The target is AAEL004915-PA, from Aedini.

Target sequence: MSLNVRLVGLVVVMLFGIQHNRVAAYQDAFTTTELSYSFGRRADADVLCFEKQLVKGTTLPATISQTQATNIRYITLVADKYYKDGFRATVTPALPVMATNVRVDGKPVLPYSILIQFWCAP

Starting nanobody binder, numbered sequentially along its chain: EVQLVESGGGLVQPGGSLTLSCAASGFTFSSYDMAWYRQAPGKKRELVAYIFDDGDTYYMKSVKGRFTISRDNAKNSVYLQMNSLRAEDTAVYYCAAIDDFTWEEYWGQGTLVTVSS

Predicted starting complex, target first:
């Protein structure tokens, strides 16, 4: 007998604040869904280089492609509220890179908004 | 085994109305999202209306205000009320059930709606 586990509410609460390096998110990306994702590692000097909101009602899967002048080092995806069903996110190629794609999978219609932020080397 | 059986399609004049029904079996209906998709000849299948297991709804732009999706968990059924029909609504309409955990979509065989004068 196998236990089916959904990682809703196990996502580390992200501190929105002054210190960039205080946040760590642990992820098991295979069979689980979450409401918050972090990829790569943020450095104090990194700058926000791209931001996009996937609004409630967005059809999934969705792909966000970015090419930046410096390395993208850190990407976050954060749902705007708690919901019982999370999403899946993948970043290909893996960070750090100057160009990558973020793929968001989930229900065919997104029941909440997701804020996606890319942080680049200065 | 998931089974979805659509009914209610037919020929209707522009401006007319139809109600599509979908009877579901083989799963815990109240815990699945349900949807209607359509496929016109030579086109890709597209989402028309979506109803979450909590009853919240979403519609494609071209049908919002004209179509209403609803569900009856006691009858394991989902409905699509189509009003103010237009020729571009002509398509095969498919009922779909979305697995809460895997997001796998299960489909019926479809029912044809023809909007023609």
């Amino acid at each position: 007998m196998s236990l089916n586990v959904r990682l809703v509410g196990l996502v580390v609460v992200m501190l929105f604040g002054i210190q960039h390096n205080r946040v760590a998110a642990y992820q098991d990306a295979f069979t689980t869904t979450e409401l918050s994702y972090s990829f790569g590692r943020r450095a104090d000097a990194d700058v926000l280089c791209f931001e996009k909101q996937l609004v409630k009602g967005t059809t999934l899967p969705a792909t966000i492609s970015q090419t930046q002048a410096t390395n993208i080092r850190y990407i976050t995806l954060v749902a705007d509220k708690y919901y019982k069903d999370g999403f899946r996110a993948t970043v290909t190629p893996a960070l750090p890179v100057m160009a990558t794609n973020v793929r968001v999978d989930g229900k065919p219609v997104l029941p909440y908004s997701i804020l996606i932020q890319f942080w680049c080397a200065p | 085994e998931v089974q979805l059986v659509e009914s209610g399609g037919g020929l209707v004049q522009p401006g007319g109305s139809l109600t599509l029904s979908c009877a579901a079996s083989g799963f815990t209906f109240s815990s699945y999202d349900m949807a209607w998709y359509r496929q016109a000849p030579g086109k890709k299948r597209e989402l028309v209306a979506y109803i979450f297991d909590d009853g919240d709804t979403y519609y494609m732009k071209s049908v919002k205000g004209r179509f209403t999706i609803s569900r009856d968990n006691a009858k394991n059924s989902v409905y699509l009320q189509m009003n103010s029909l237009r020729a571009e609504d002509t398509a095969v309409y498919y009922c779909a059930a979305i697995d809460d955990f895997t997001w796998e979509e299960y489909w019926g065989q479809g029912t044809l709606v023809t909007v023609s004068s």

All structures and binding effects here are computed predictions, not laboratory measurements.

## Candidate 1: Y58R and F101Y

Binder Y58, in CDR2, rests against target G57 and V109, while F101 in CDR3 grazes target T31. What's the likely effect of Y58R with F101Y?

Result: Likely a large loss in binding. No reliable pose emerges, so contacts cannot show which mutation is responsible. The starting design stays.

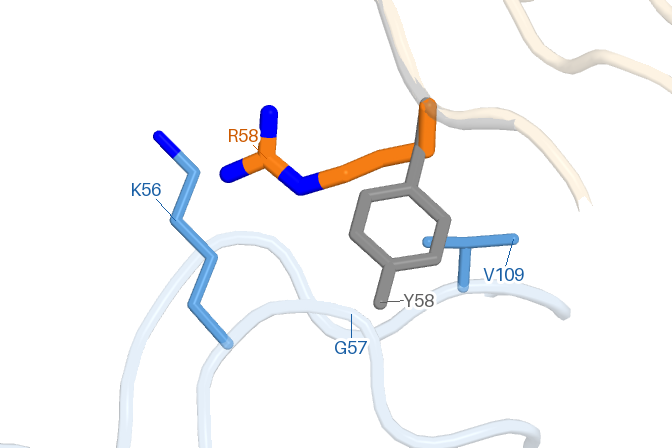
Y58R beside target K56, G57 and V109, with the old side chain gray, the new one orange and target residues blue. These views use one predicted model apiece and draw its polar contacts as dashes; only those that persist from model to model count as bonds in the text.

## Candidate 2: E105D

Binder E105, in CDR3, only brushes target P108. In the computational model, does E105D tighten or loosen the complex?

Result: Neither; modelled binding is about the same. The pose shifts, and the shorter acid finds no lasting contact. There was probably little to lose, and E105 is retained.

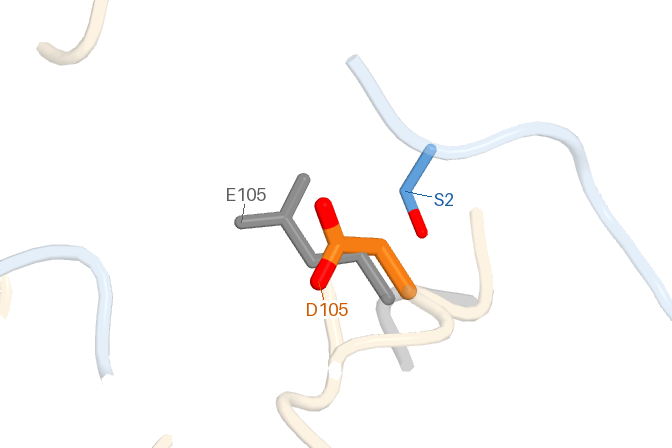
E105D, shown with target S2.

## Candidate 3: Y50K

Binder Y50, in CDR2, lies against target P108 and V109. May I ask whether Y50K is bad news for binding?

Result: Yes, it's very bad news for predicted binding, and Y50 stays. The binder cannot be placed with confidence. A flexible, charged lysine is probably a poor substitute for a ring against proline and valine.

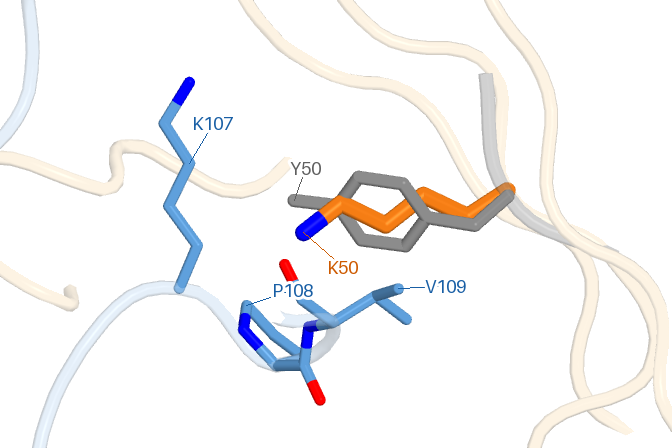
Y50K beside target K107, P108 and V109.

## Candidate 4: F101Y

Binder F101 has just its glancing contact with target T31. In which direction does F101Y alone push binding?

Result: Nowhere; predicted binding roughly stays put, and F101 is kept. The pose moves, leaving the tyrosine without a steady partner. This points to Y58R as the likely source of the loss in candidate 1.

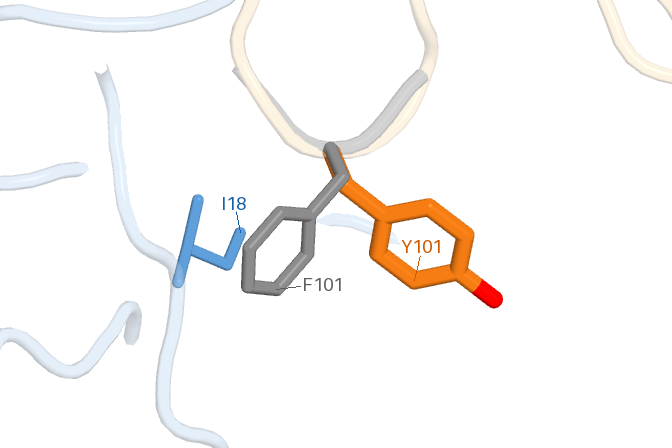
F101Y, shown with target I18.

## Candidate 5: D33Y and Y58R

Binder D33, in CDR1, forms a salt bridge with target K107, and binder Y58 covers target G57 and V109. What's the likely effect of D33Y with Y58R?

Result: Likely a large loss in binding, with no dependable pose. Giving up both a charge pair and a packed ring may explain it, though their shares are unknown. Neither mutation is kept.

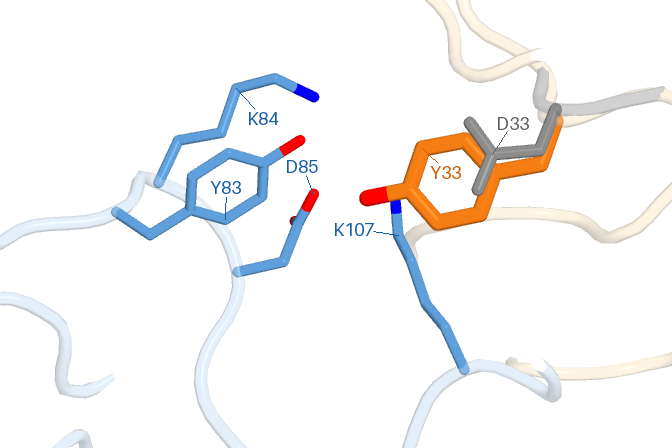
D33Y near target Y83, K84, D85 and K107.

## Candidate 6: D100S

Binder D100, in CDR3, makes a salt bridge with target K107 but also sits near the target's negative D85. In the model, does D100S tighten or loosen the complex?

Result: It tightens the modelled complex, giving a new best design so far. Serine hydrogen-bonds to target K107. A neutral hydroxyl plausibly keeps a polar link while easing repulsion, even though binder D53 now comes close to target D85.

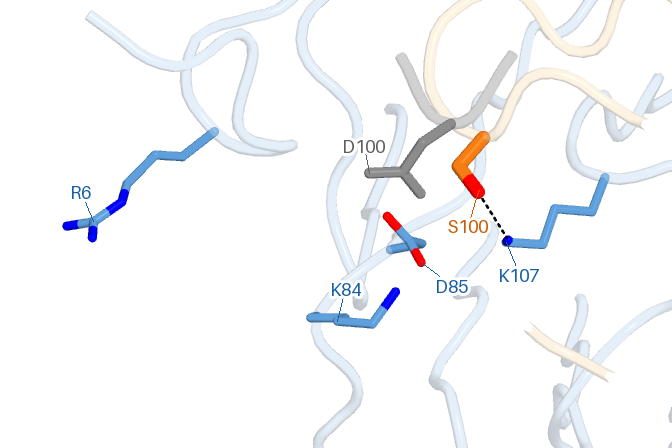
D100S near target K84, D85 and K107.

## Candidate 7: F52L and S100D

Binder F52, in CDR2, nestles against target K107, V109 and P111, and binder S100 hydrogen-bonds to that same lysine. Is F52L with S100D bad news for binding?

Result: Yes, predicted binding is far weaker, and the D100S design stands. No trustworthy pose is found. The pair undoes the previous gain and removes an aromatic ring, so both mutations may contribute.

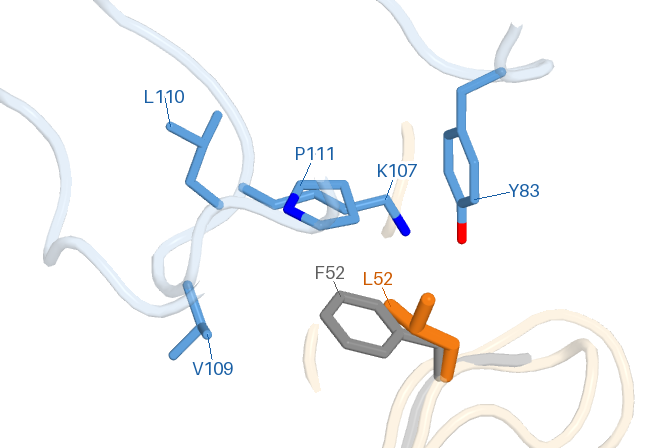
F52L beside target K107, V109 and P111.

## Candidate 8: F52D and E105I

In the best design so far, binder F52 meets target K107, V109 and P111, and binder E105 leans on target P108. In which direction do F52D and E105I push binding?

Result: Downward, in the prediction, so neither is adopted. Binder D52 merely grazes target Y83, and I105 hardly reaches target P108. Binder D53 is no longer near the like charge of target D85, but the lost packing probably outweighs that relief.

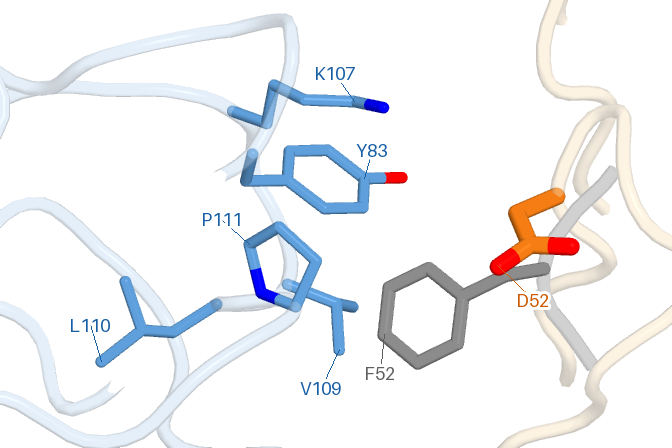
F52D among target Y83, K107, V109 and P111.

## Candidate 9: F52L

Consider again the ring of binder F52, spanning target K107, V109 and P111. What's the likely effect of F52L by itself?

Result: Likely a loss in binding, so F52 stays. Of those partners, leucine keeps only K107. As the pose shifts, binder Y58 picks up target K56, and binder E105 leaves target P108. Being hydrophobic seems insufficient at position 52 without the ring's breadth.

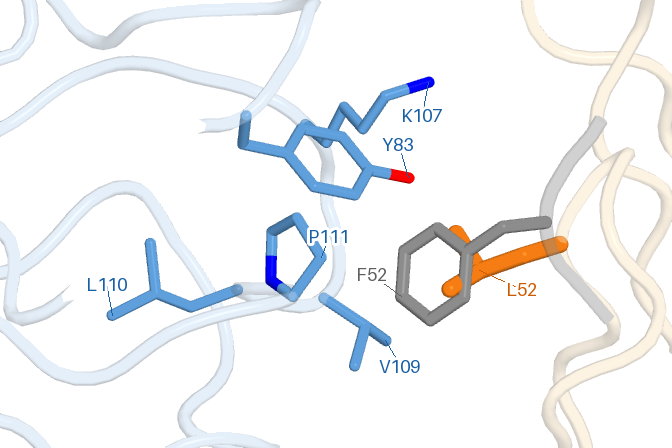
F52L with target Y83, K107, V109 and P111.

## Candidate 10: W103D

Binder W103, in CDR3, lies across target T33, R88, D105, G106 and K107. In the model, does W103D tighten or loosen the complex?

Result: It greatly loosens the modelled complex, leaving no reliable pose, and is dropped. A small acid presumably cannot cover the same surface as tryptophan, and target D105 may repel it.

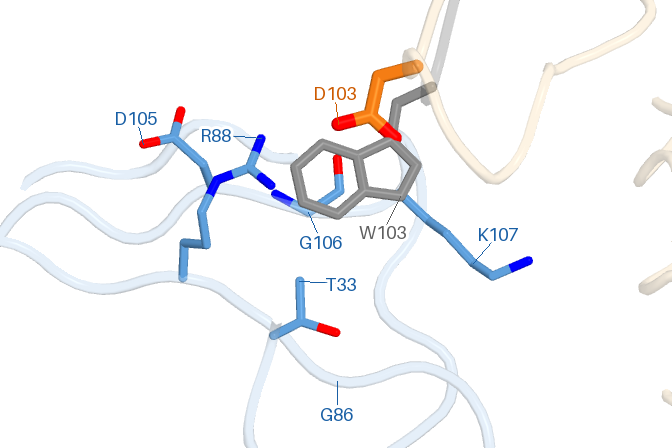
W103D beside target T33, R88, D105, G106 and K107.

## Candidate 11: D56E and E105I

Binder D56, in CDR2, forms a salt bridge with target K56, while binder E105 rests on target P108. May I ask whether D56E with E105I is bad news for binding?

Result: No, it's good news for predicted binding, and both join D100S in the best design so far. E56 keeps the salt bridge, and I105 lightly touches target P108. Binder F52 loses target K107, and binder D53 is no longer close to target D85. Glutamate's longer reach or a nonpolar neighbor for the proline could help, but the contacts do not settle it.

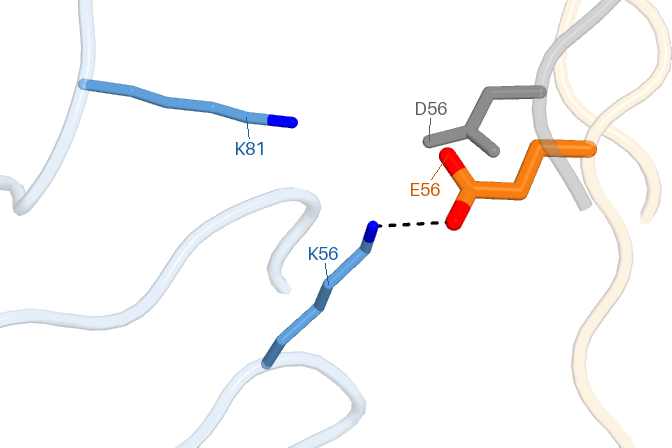
D56E with target K56 and K81.

## Candidate 12: F52D

Binder F52 now sits against target V109 and P111. In which direction does F52D alone push binding?

Result: Steeply downward, in the prediction, and F52 is retained. The aspartate only skims target Y83. Binder D54 gains a salt bridge with target K84, but this apparently cannot make up for uncovering the nonpolar patch.

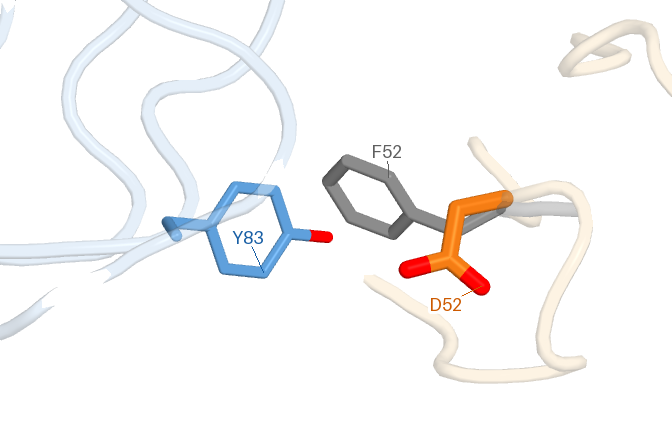
F52D beside target Y83.

## Candidate 13: D33L and Y58A

Binder D33 pairs with the charge of target K107, and binder Y58 lies over target G57 and V109. What's the likely effect of D33L with Y58A?

Result: Likely a large loss in binding, and neither is kept. The binder has no convincing placement. Leucine cannot form a salt bridge and alanine offers little packing surface, so either could be responsible.

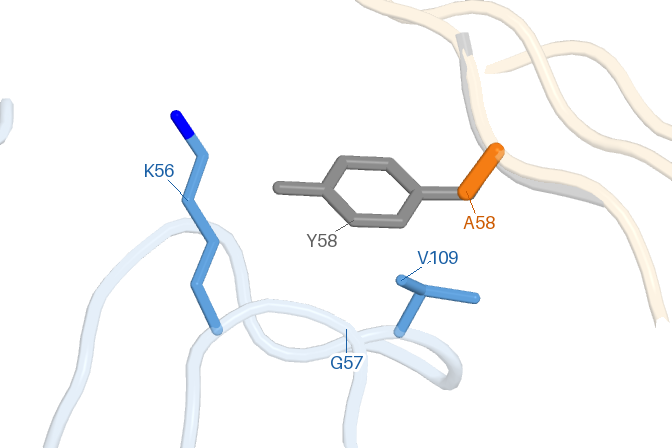
Y58A beside target K56, G57 and V109.

## Candidate 14: D54F and S100T

Binder D54, in CDR2, brushes target Y83, and binder S100 now makes only faint contact with target D85 and K107. In the model, do D54F and S100T tighten or loosen the complex?

Result: They loosen the modelled complex greatly and are set aside. Yet F54 settles against target Y83, and T100 against target K107. The pose shifts, with binder W103 trading target T33 for G86. These contacts do not explain the loss.

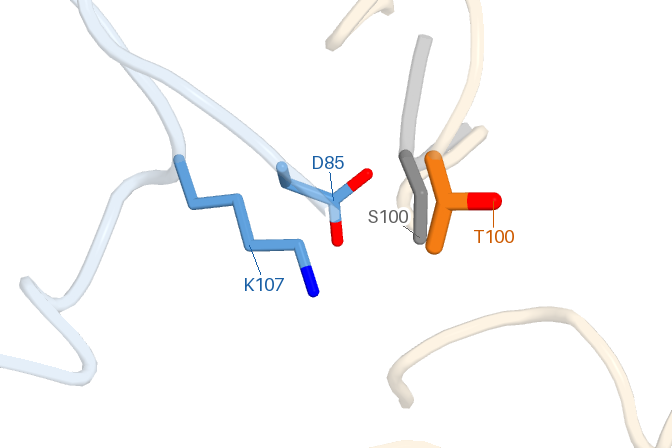
S100T with target D85 and K107.

## Candidate 15: D53T and S100D

Binder D53, in CDR2, has a salt bridge with target K84, while binder S100 just reaches target D85 and K107. Is D53T with S100D bad news for binding?

Result: Yes, it's bad news in the prediction, so D53 and S100 remain. T53 holds no steady contact. D100 bridges to both target K84 and K107, but again lies near target D85. That repulsion, the loss of D53's bridge, or both may outweigh the new pairings.

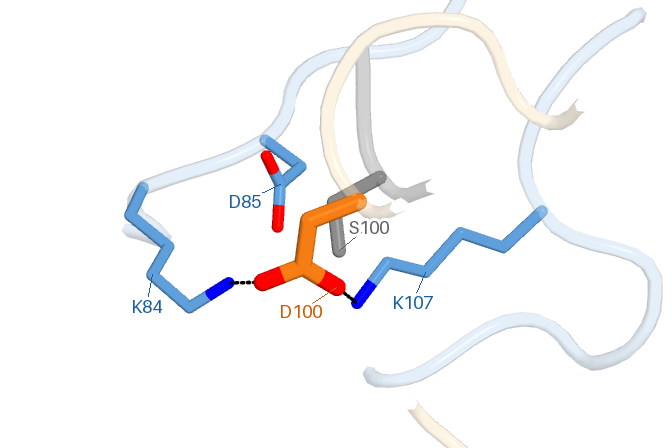
S100D among target K84, D85 and K107.

## Candidate 16: F52D and W103F

Binder F52 covers target V109 and P111, and binder W103 spans target T33, R88, D105, G106 and K107. In which direction do F52D and W103F push binding?

Result: Sharply downward, as computed, and neither carries forward. In a shifted pose, D52 scarcely meets target Y83, F103 keeps the old partners except target D105, and binder F101 gains target R6. F52D alone already brings a large loss, so the effect of W103F is unclear.

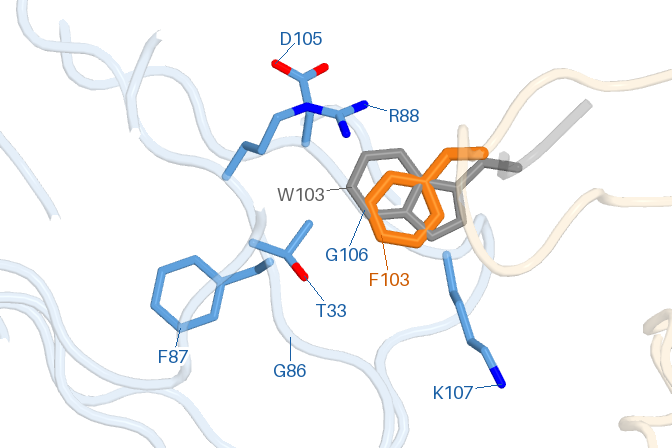
W103F beside target T33, R88, D105, G106 and K107.

## Candidate 17: D33W and W103Y

Binder D33 holds its salt bridge to target K107, which binder W103 also contacts along with target T33, R88, D105 and G106. What's the likely effect of D33W with W103Y?

Result: Likely a large loss in binding, with no credible pose, and both are discarded. Bulk in place of the charge pair may be at fault, as may the smaller ring at 103.

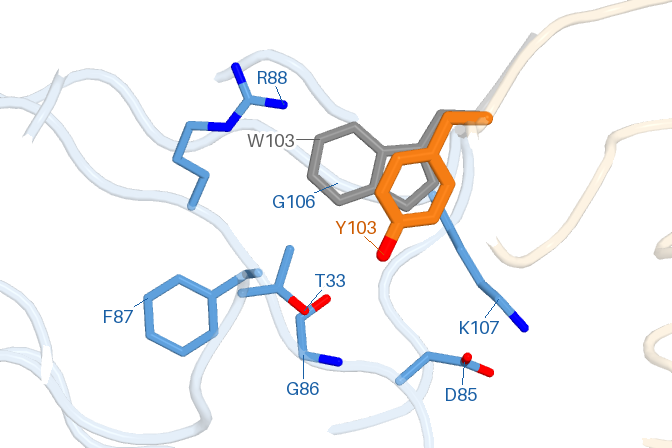
W103Y near target T33, R88, G106 and K107.

## Candidate 18: I98Y and I105L

In CDR3, binder I98 presses against target P108, which binder I105 only grazes. In the model, do I98Y and I105L tighten or loosen the complex?

Result: They tighten the modelled complex, and both are kept. Y98 lies against target K107 and P108 and hydrogen-bonds to the backbone of target G106, while L105 sits snugly on the proline. Binder F52 regains target K107, and binder W103 gives up target T33 and K107. Fuller packing around this loop and the hydrogen bond probably help, though neither mutation is tested alone.

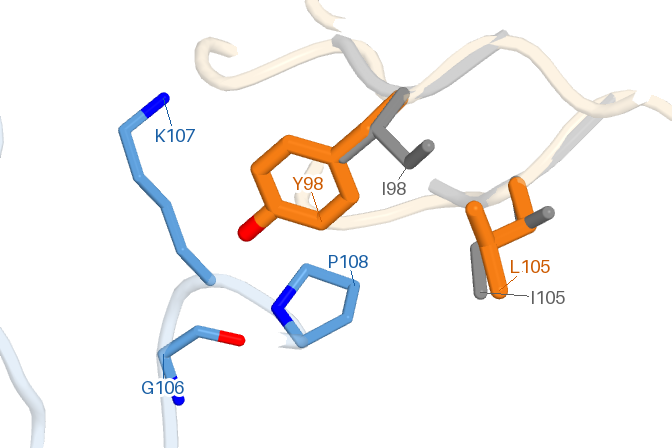
I98Y and I105L with target G106, K107 and P108.

## What the target wants from a binder

Candidate 18 is the best design overall, carrying D56E, I98Y, D100S and E105L relative to the start. Its predicted binding is far better than the starting design's, and its interface is modelled with moderate confidence.

Final sequence: EVQLVESGGGLVQPGGSLTLSCAASGFTFSSYDMAWYRQAPGKKRELVAYIFDDGETYYMKSVKGRFTISRDNAKNSVYLQMNSLRAEDTAVYYCAAYDSFTWELYWGQGTLVTVSS

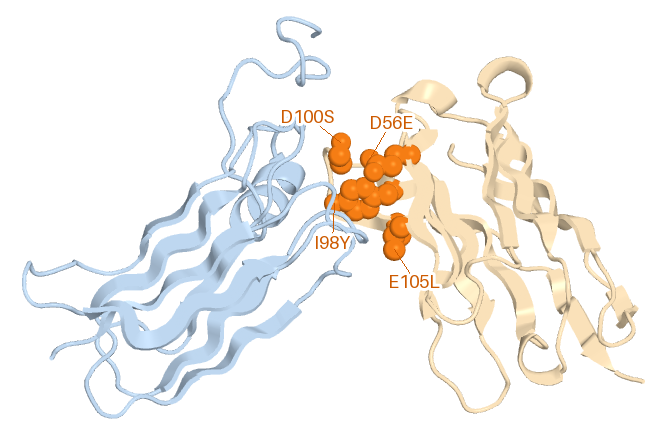
The whole final complex, with the target pale blue, the binder pale orange and side chains that differ from the start as orange spheres.

The predictions favor aromatic side chains around the target loop from G106 to P111. Binder Y50, F52 and W103 have the clearest support, since single replacements at each weaken predicted binding, even leucine at 52. Support for binder Y58 comes from paired mutations, as does that for Y98 and L105, which both meet target P108.

Around this packing, the predictions favor acids facing lysines: binder D33 with target K107, D53 with target K84, and E56 with target K56, although none is varied alone. At binder position 100 they prefer a small, neutral serine, which in the final model hydrogen-bonds to target D85.

They argue against shrinking the packed rings or exchanging them for charged side chains, and against aspartate at 100, where a salt bridge comes with a nearby like charge.